Biochemist: The site pairs a long stripe of leucines and isoleucines on two helices with a border of charged and polar side chains. How does a binder cover the greasy part without stranding those charges? The target is a MobC family plasmid mobilization relaxosome protein from Betaproteobacteria, or possibly one domain of it.

The target sequence is MAELKQHPGRTNDDHKFKRNTRFEIKLSEIEYEALIEKWHQSGQHNSMARFARACIFGEEDIVEIHLNNIKQTNIDRLQVAGALGKIGSNFNQIAKQLNSKYDFITAKTLIAELEKIRTELEKISNLNDGE

The starting minibinder is MSEEKKKLEEIEKRLRIVEKYLEKAKKRLEEVEELDEETKERVKELMEQSLKEIRYEIRILRILMR

Backbone model:
Amino acid sequence: MAELKQHPGRTNDDHKFKRNTRFEIKLSEIEYEALIEKWHQSGQHNSMARFARACIFGEEDIVEIHLNNIKQTNIDRLQVAGALGKIGSNFNQIAKQLNSKYDFITAKTLIAELEKIRTELEKISNLNDGE
Amino acid sequence: MSEEKKKLEEIEKRLRIVEKYLEKAKKRLEEVEELDEETKERVKELMEQSLKEIRYEIRILRILMR
């Protein structure tokens, strides 16, 4: 009996490689938090979905390699600093838009709230950078 | 470890304060009649984007502290 090629031509076609099929699982809060932690520890995935697919379909070597190369604490501090930078940039753009457009008294309350936010962001940045 | 966890707890606390202030500022943006619609929408988008980032970081910090 010759070897039967039971390799399904799993399909190189566009329709079979499109991610059109949905699968949902429900996770407990603890399981979801563990999934986030594993994704964060991987260090190289920008998308939870991409990370989850790698875990399911046998790309665990990618996760293991990056776990070995990544120090958990430094990643946590860098991620917080990155988020603060993005938020700060957004606030600078908001301030620029508001200052360039008007000098009306009705906007004073909004500006005051933005100043409170900026003060809190500076406190967070100091805490995150304080070694 | 306890010292690092206390620092992360303080960062989370202040991020929640920022979230509250930003929600309030977003509501007040709708009350500013002098802004043109384009500026209002751009500022609202930046606020919403910042809220998404803040909420994501709060969730990550809670996970890291467990």

Structural biologist: It lays two helices of its own, joined by a loop, along that stripe. Every structure and effect we discuss is computed by a predictive model, not measured. Mutations are always in the binder, and since it has 66 residues, any higher number belongs to the target.

Biochemist: What happens to binding with E4S/M47Q/R66M?

Structural biologist: It is predicted to deteriorate. Binder Glu4 forms a salt bridge with Arg77, which the short, neutral serine cannot keep. Gln47 only grazes Ile94, whereas Met47 also brushes Leu110 and Leu114, and Met66 adds just a glancing contact with the target's Lys16. Losing the ion pair and putting an amide near leucines may both cost something. The starting design remains the current lead.

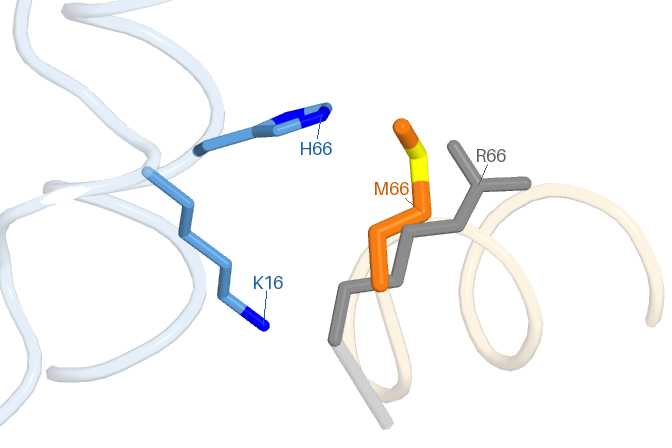
R66M near target Lys16 and His66, with the old binder laid onto the new pose, the old side chain gray, the new one orange and target residues blue. Only one of the repeated predictions is pictured each time, with dashes for its possible hydrogen bonds; the text follows the consensus of the predictions, so the two can differ.

Biochemist: Is E4K/K7Q/I11L a neutral change?

Structural biologist: No, it is predicted to be detrimental, so the lead stays. Lys4 pairs with Asp76 in place of Arg77. Gln7 removes a positive charge near Arg77 and moves its hydrogen bond from the backbone of Gly130 to that of Leu127. Leu11 only skims Leu127 and Asn128, where Ile11 rests against them. The looser packing or the exchanged salt bridge could be responsible.

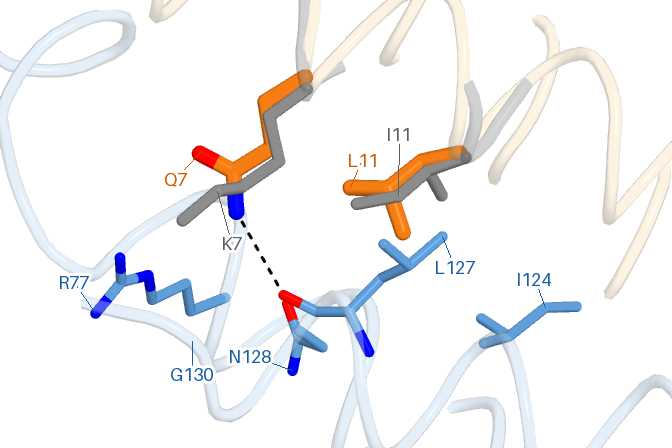
I11L and K7Q near target Arg77, Ile124, Leu127, Asn128 and Gly130, with the old binder laid onto the new pose.

Biochemist: E10R/E57L: good idea or bad idea?

Structural biologist: Neither, as modelled binding holds steady and the lead is unchanged. Arg10 lies against Leu127 just as the glutamate does. Leu57 keeps Ala83 and adds Val80, a sensible nonpolar match, but binder Ile54 loses touch with Ile87, which may offset it.

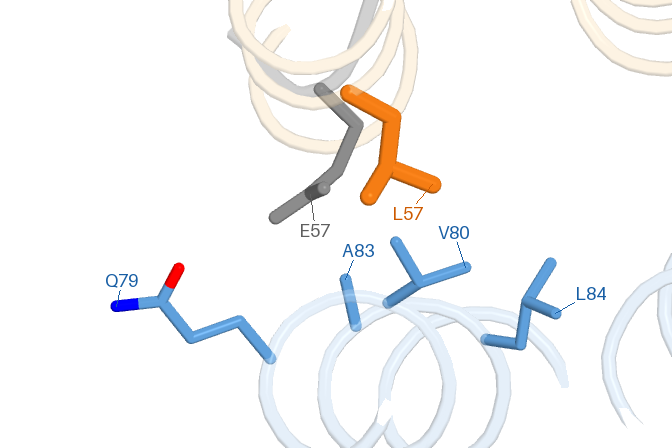
E57L with target Gln79, Val80, Ala83 and Leu84.

Biochemist: Which direction does binding move with Y56K?

Structural biologist: Upward, in the prediction, and this becomes the current lead. Neither tyrosine nor lysine makes a lasting target contact here, so direct contacts don't explain it. Elsewhere, binder Ile11 gains Ile124, Val43 gains Leu98, and Glu57 hydrogen-bonds to Gln79. The effect may be indirect, through how the helices settle.

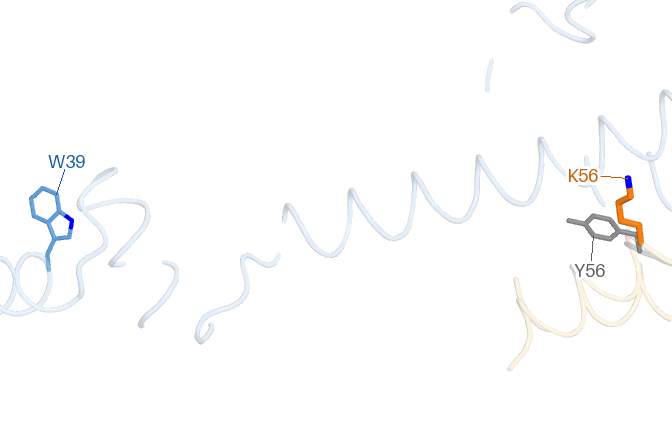
Y56K with target Trp39.

Biochemist: Should R42S/E57I be considered a downgrade from the current lead?

Structural biologist: No, it is a predicted upgrade, and both mutations carry forward. Ser42 hydrogen-bonds to Gln97, which the arginine only leans on. Ile57 gives up the glutamate's bond to Gln79 but covers Val80, Ala83 and Leu84. Further along, binder Ile60 gains Asp76 and Val80, and Leu64 gains Thr73. Isoleucine may fit this patch better than leucine, which doesn't reach Leu84, though Ser42 could share the credit.

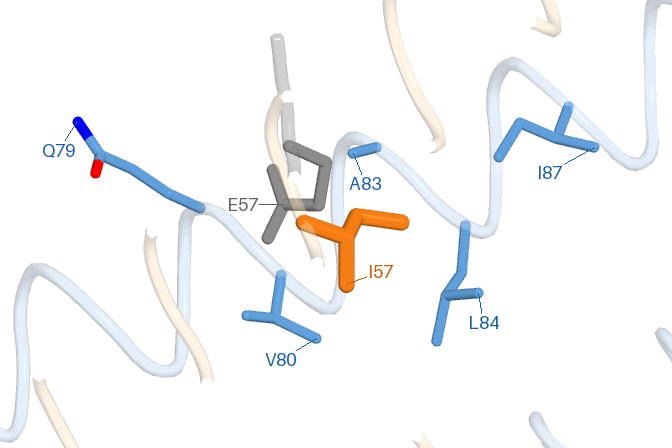
E57I with target Gln79, Val80, Ala83, Leu84 and Ile87.

Biochemist: What's the binding verdict on E53L/I57F?

Structural biologist: Very unfavorable: predicted binding is far weaker, and the lead stands. Leu53 keeps Ile87 but loses Lys86, whose charge suits a glutamate neighbor. Phe57 retains Val80 and Leu84 but loses Ala83. The rigid ring may be too bulky, the lysine may miss its acidic partner, or both.

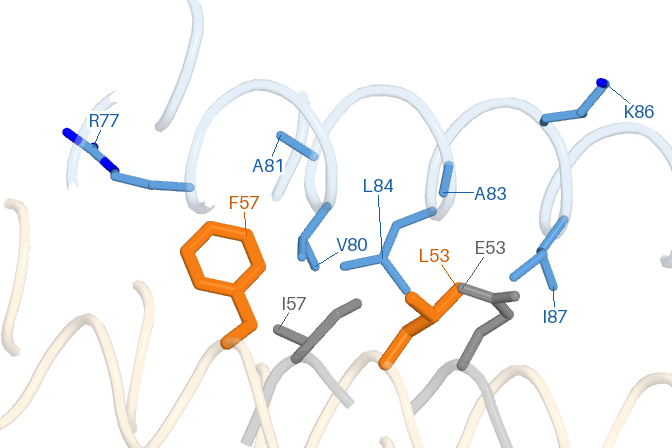
I57F and E53L with target Arg77, Val80, Ala81, Ala83, Leu84, Lys86 and Ile87.

Biochemist: What does L64M do to binding?

Structural biologist: Binding probably stays level in the model, so the lead keeps leucine. Leu64 touches Thr73 and Asp76, and methionine only Asp76. This polar end of the site seems to ask for little precise packing.

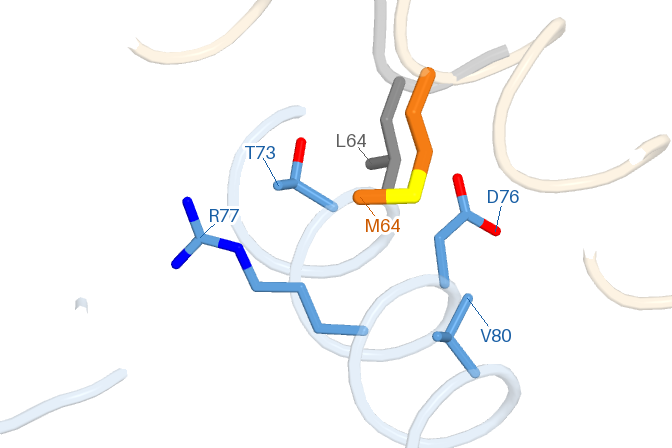
L64M with target Thr73, Asp76, Arg77 and Val80.

Biochemist: Is A25Y/L29V neutral as far as binding goes?

Structural biologist: No, it is predicted to be beneficial, and it becomes the current lead. Binder Ala25 hardly reaches Leu110 and Leu114. Tyrosine spreads over both, plus Glu113 and Ile117, and hydrogen-bonds to the Leu110 backbone. Val29 keeps the leucine's contact with Leu110. Binder Thr39 also gains a bond to Tyr102, although Val18 and Val43 shed some contacts. Filling the gap with a polar-tipped ring is the likeliest explanation, but the smaller valine may help make room.

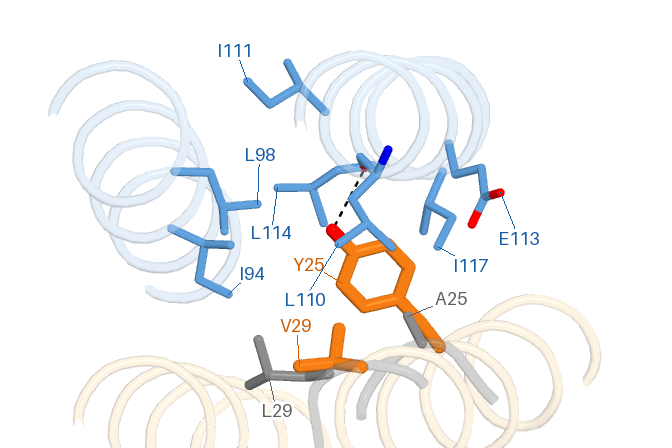
A25Y and L29V with target Ile94, Leu98, Leu110, Ile111, Glu113, Leu114 and Ile117.

Biochemist: Is E4Y/V43G a good idea?

Structural biologist: A bad one: predicted affinity drops sharply, and the lead stays. Tyr4 hydrogen-bonds to Arg77 and touches Ile124, but the salt bridge is gone. Gly43 scarcely reaches Ile94, which valine covers, and glycine tends to destabilize helices. The binder also shifts, with Ile11 sliding from Leu127 and Asn128 to Glu120 and Leu121. Either mutation could be the cause.

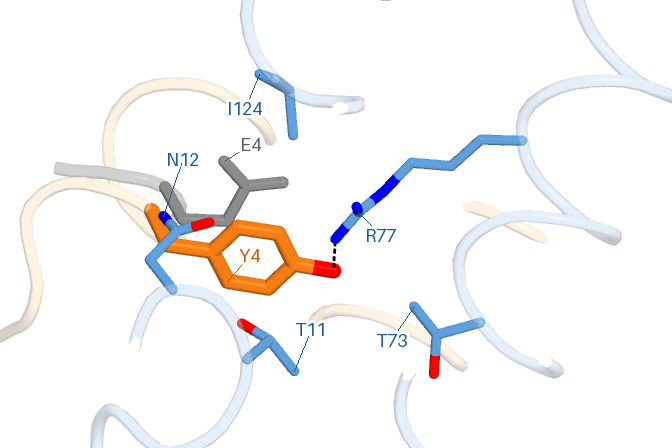
E4Y near target Thr11, Asn12, Thr73, Arg77 and Ile124, with the old binder laid onto the new pose.

Biochemist: Which way does binding go with Y21P/I60H?

Structural biologist: Nowhere; the prediction stays flat, and neither is kept. Pro21 touches Ile117 as tyrosine does. His60 trades packing on Asp76 and Val80 for hydrogen bonds to Asp76 and Gln79, while binder Arg14 loses its salt bridge to Glu120. Proline usually disrupts a helix, so I would treat this tolerance cautiously.

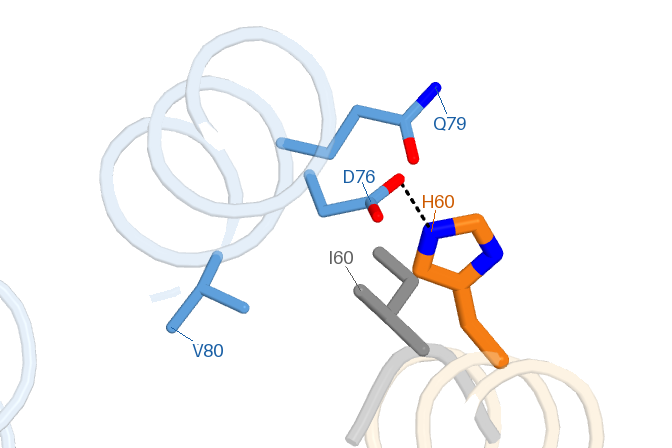
I60H with target Asp76, Gln79 and Val80.

Biochemist: Would you call R14K a downgrade?

Structural biologist: No, it is computed to be a lateral move, leaving the lead as it is. Binder Arg14 pairs with Glu120 but also sits near the positive Lys123. Lysine loses both interactions, keeps Ile124 and adds Leu127. The attraction and repulsion may roughly cancel.

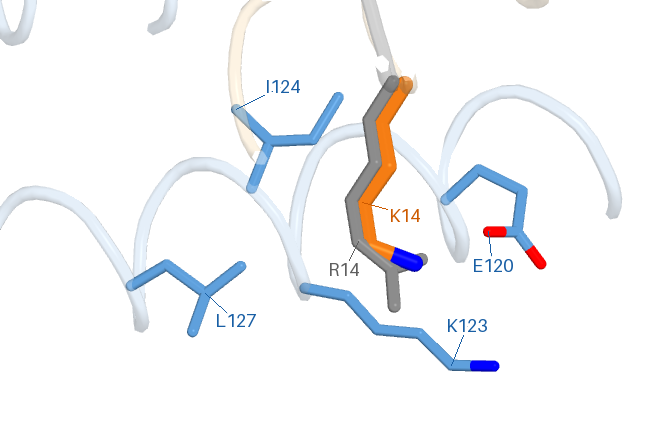
R14K with target Glu120, Lys123, Ile124 and Leu127.

Biochemist: What's the verdict on E38K/T39V?

Structural biologist: Indifferent, with no real change predicted and no new lead. Binder Glu38 only brushes Gln97 and Lys101, and lysine makes no lasting contact. Val39 replaces threonine's hydrogen bonds to Lys101 and Tyr102 with packing against both. The two side chains have nearly the same shape, which may matter more than the hydroxyl.

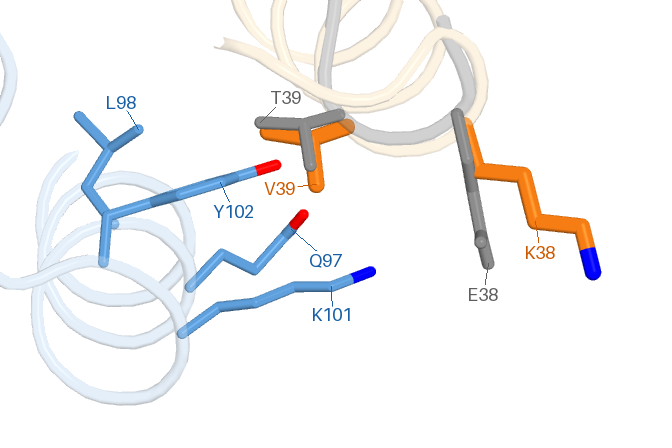
T39V and E38K with target Gln97, Leu98, Lys101 and Tyr102.

Biochemist: How does binding respond to L15Y/L35I/T39S?

Structural biologist: It is expected to stay level, so the lead holds. Tyr15 adds Leu121 to the leucine's contact with Ile124, and Ile35 keeps Tyr102. Ser39 retains threonine's hydrogen bonds and adds one to Gln97, while binder Ile11 loses Leu127. Extra contacts bring no net gain here, and position 39 seems to accept various small side chains.

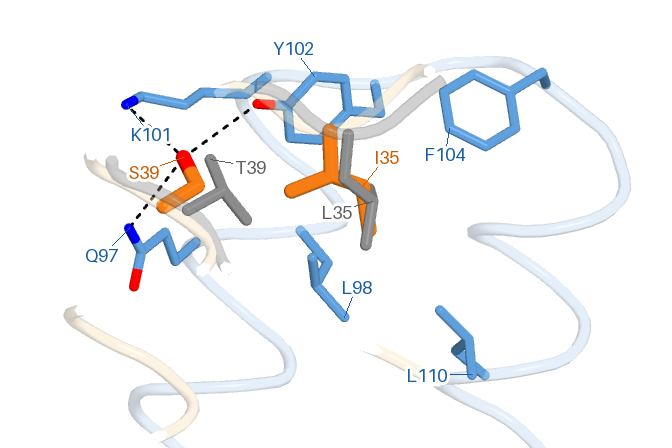
T39S and L35I with target Gln97, Leu98, Lys101, Tyr102, Phe104 and Leu110.

Biochemist: Is I11M/T39V/Q49D neutral?

Structural biologist: No, the model finds it beneficial, and all three enter the current lead. Flexible Met11 spans Ile124, Leu127 and Asn128, where isoleucine in the previous lead holds just the latter two. Asp49 forms a salt bridge with Lys86 and a hydrogen bond to Asn90, which glutamine only grazes. Val39 again swaps hydrogen bonds for packing, and binder Asp36 loses its salt bridge to Lys101. Since T39V brings no gain alongside E38K, I suspect Met11 or Asp49, but neither is isolated.

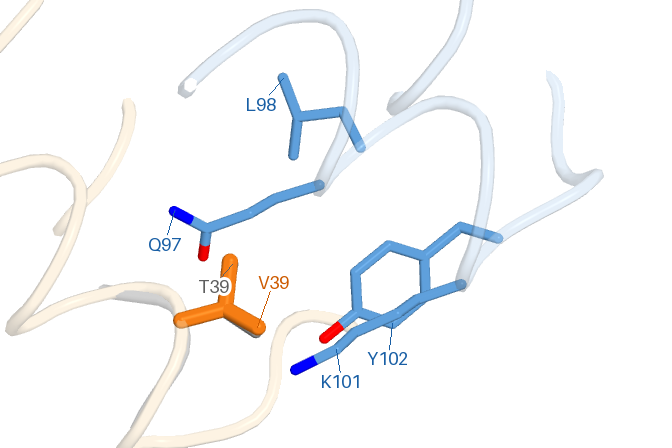
T39V with target Gln97, Leu98, Lys101 and Tyr102.

Biochemist: Good idea or bad idea: I54K/I60V?

Structural biologist: Neither; predicted binding holds steady, and the lead is retained. Lys54 largely lets go of Ile87, while Val60 keeps isoleucine's contacts with Asp76 and Val80. Binder Met47 gains Phe91, which might compensate.

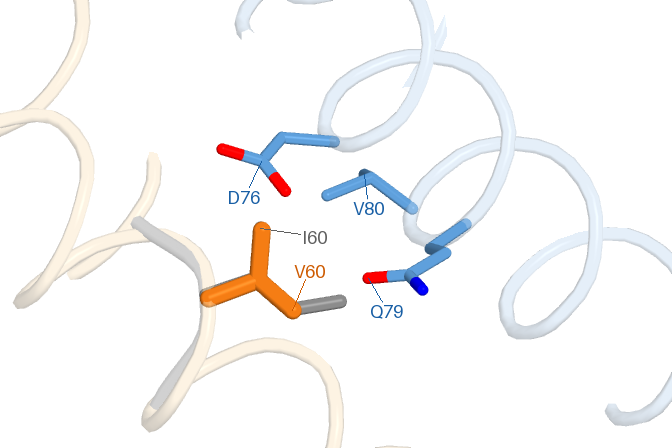
I60V with target Asp76, Gln79 and Val80.

Biochemist: Where does V32L/L64F take binding?

Structural biologist: The prediction is flat, so neither is adopted. Leu32 adds Leu110 to valine's contact with Thr106, and Phe64 touches Thr73 and Asp76 just as leucine does. Binder Met47 gains Phe91, but Met11 loses Ile124. Extra bulk at these margins appears to earn little.

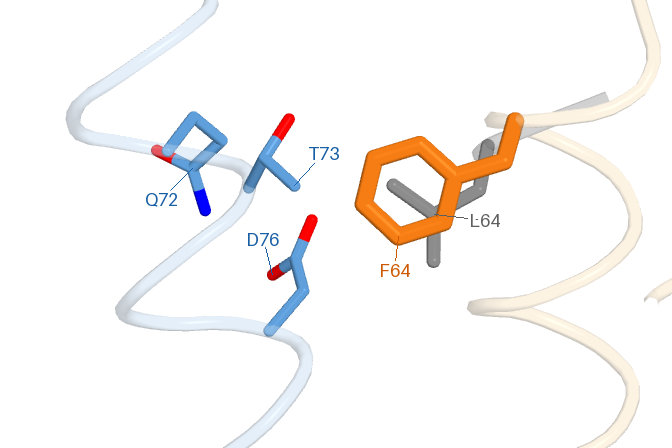
L64F with target Gln72, Thr73 and Asp76.

Biochemist: Which design is best overall?

Structural biologist: The one carrying I11M/A25Y/L29V/T39V/R42S/Q49D/Y56K/E57I. It is predicted to bind far better than the start, with a confidently modelled interface.

Its sequence is MSEEKKKLEEMEKRLRIVEKYLEKYKKRVEEVEELDEEVKESVKELMEDSLKEIRKIIRILRILMR

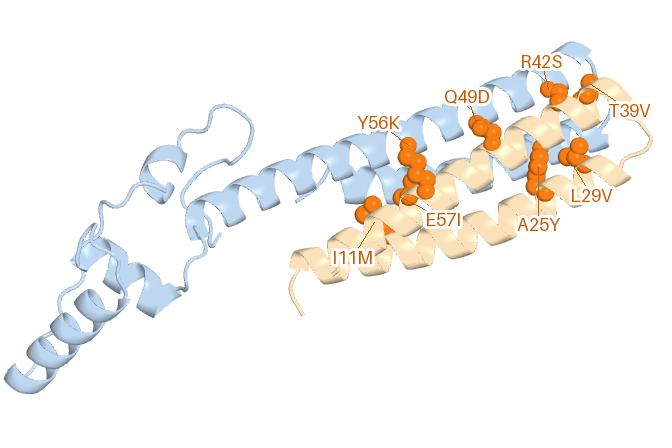
The final complex, with the target pale blue, the binder pale orange and side chains that differ from the start as orange spheres.

Biochemist: So what does this target want from a binder?

Structural biologist: The predictions favor well-fitted nonpolar side chains along the stripe: binder Met11 against Ile124 and Leu127, Tyr25 over Leu110 and Leu114, Val43 on Ile94, and Ile57 across Val80, Ala83 and Leu84. Binder Leu22 and Leu46 also cover it, though no variant probes them. At the border they favor acidic residues at 49 and 53 facing Lys86, and a small hydrogen-bonding residue at 42 for Gln97. Most of this comes from combined mutations, so individual credit is an inference. Lys56 helps on its own, apparently without touching the target, while binder positions 14, 39, 60 and 64 tolerate the alternatives tried.

The predictions argue against glycine at 43, and against an aromatic ring at 57 together with loss of the acid at 53. They also favor keeping Glu4: every variant replacing it fares worse, although each carries other mutations and its salt bridge to Arg77 is absent from the final model.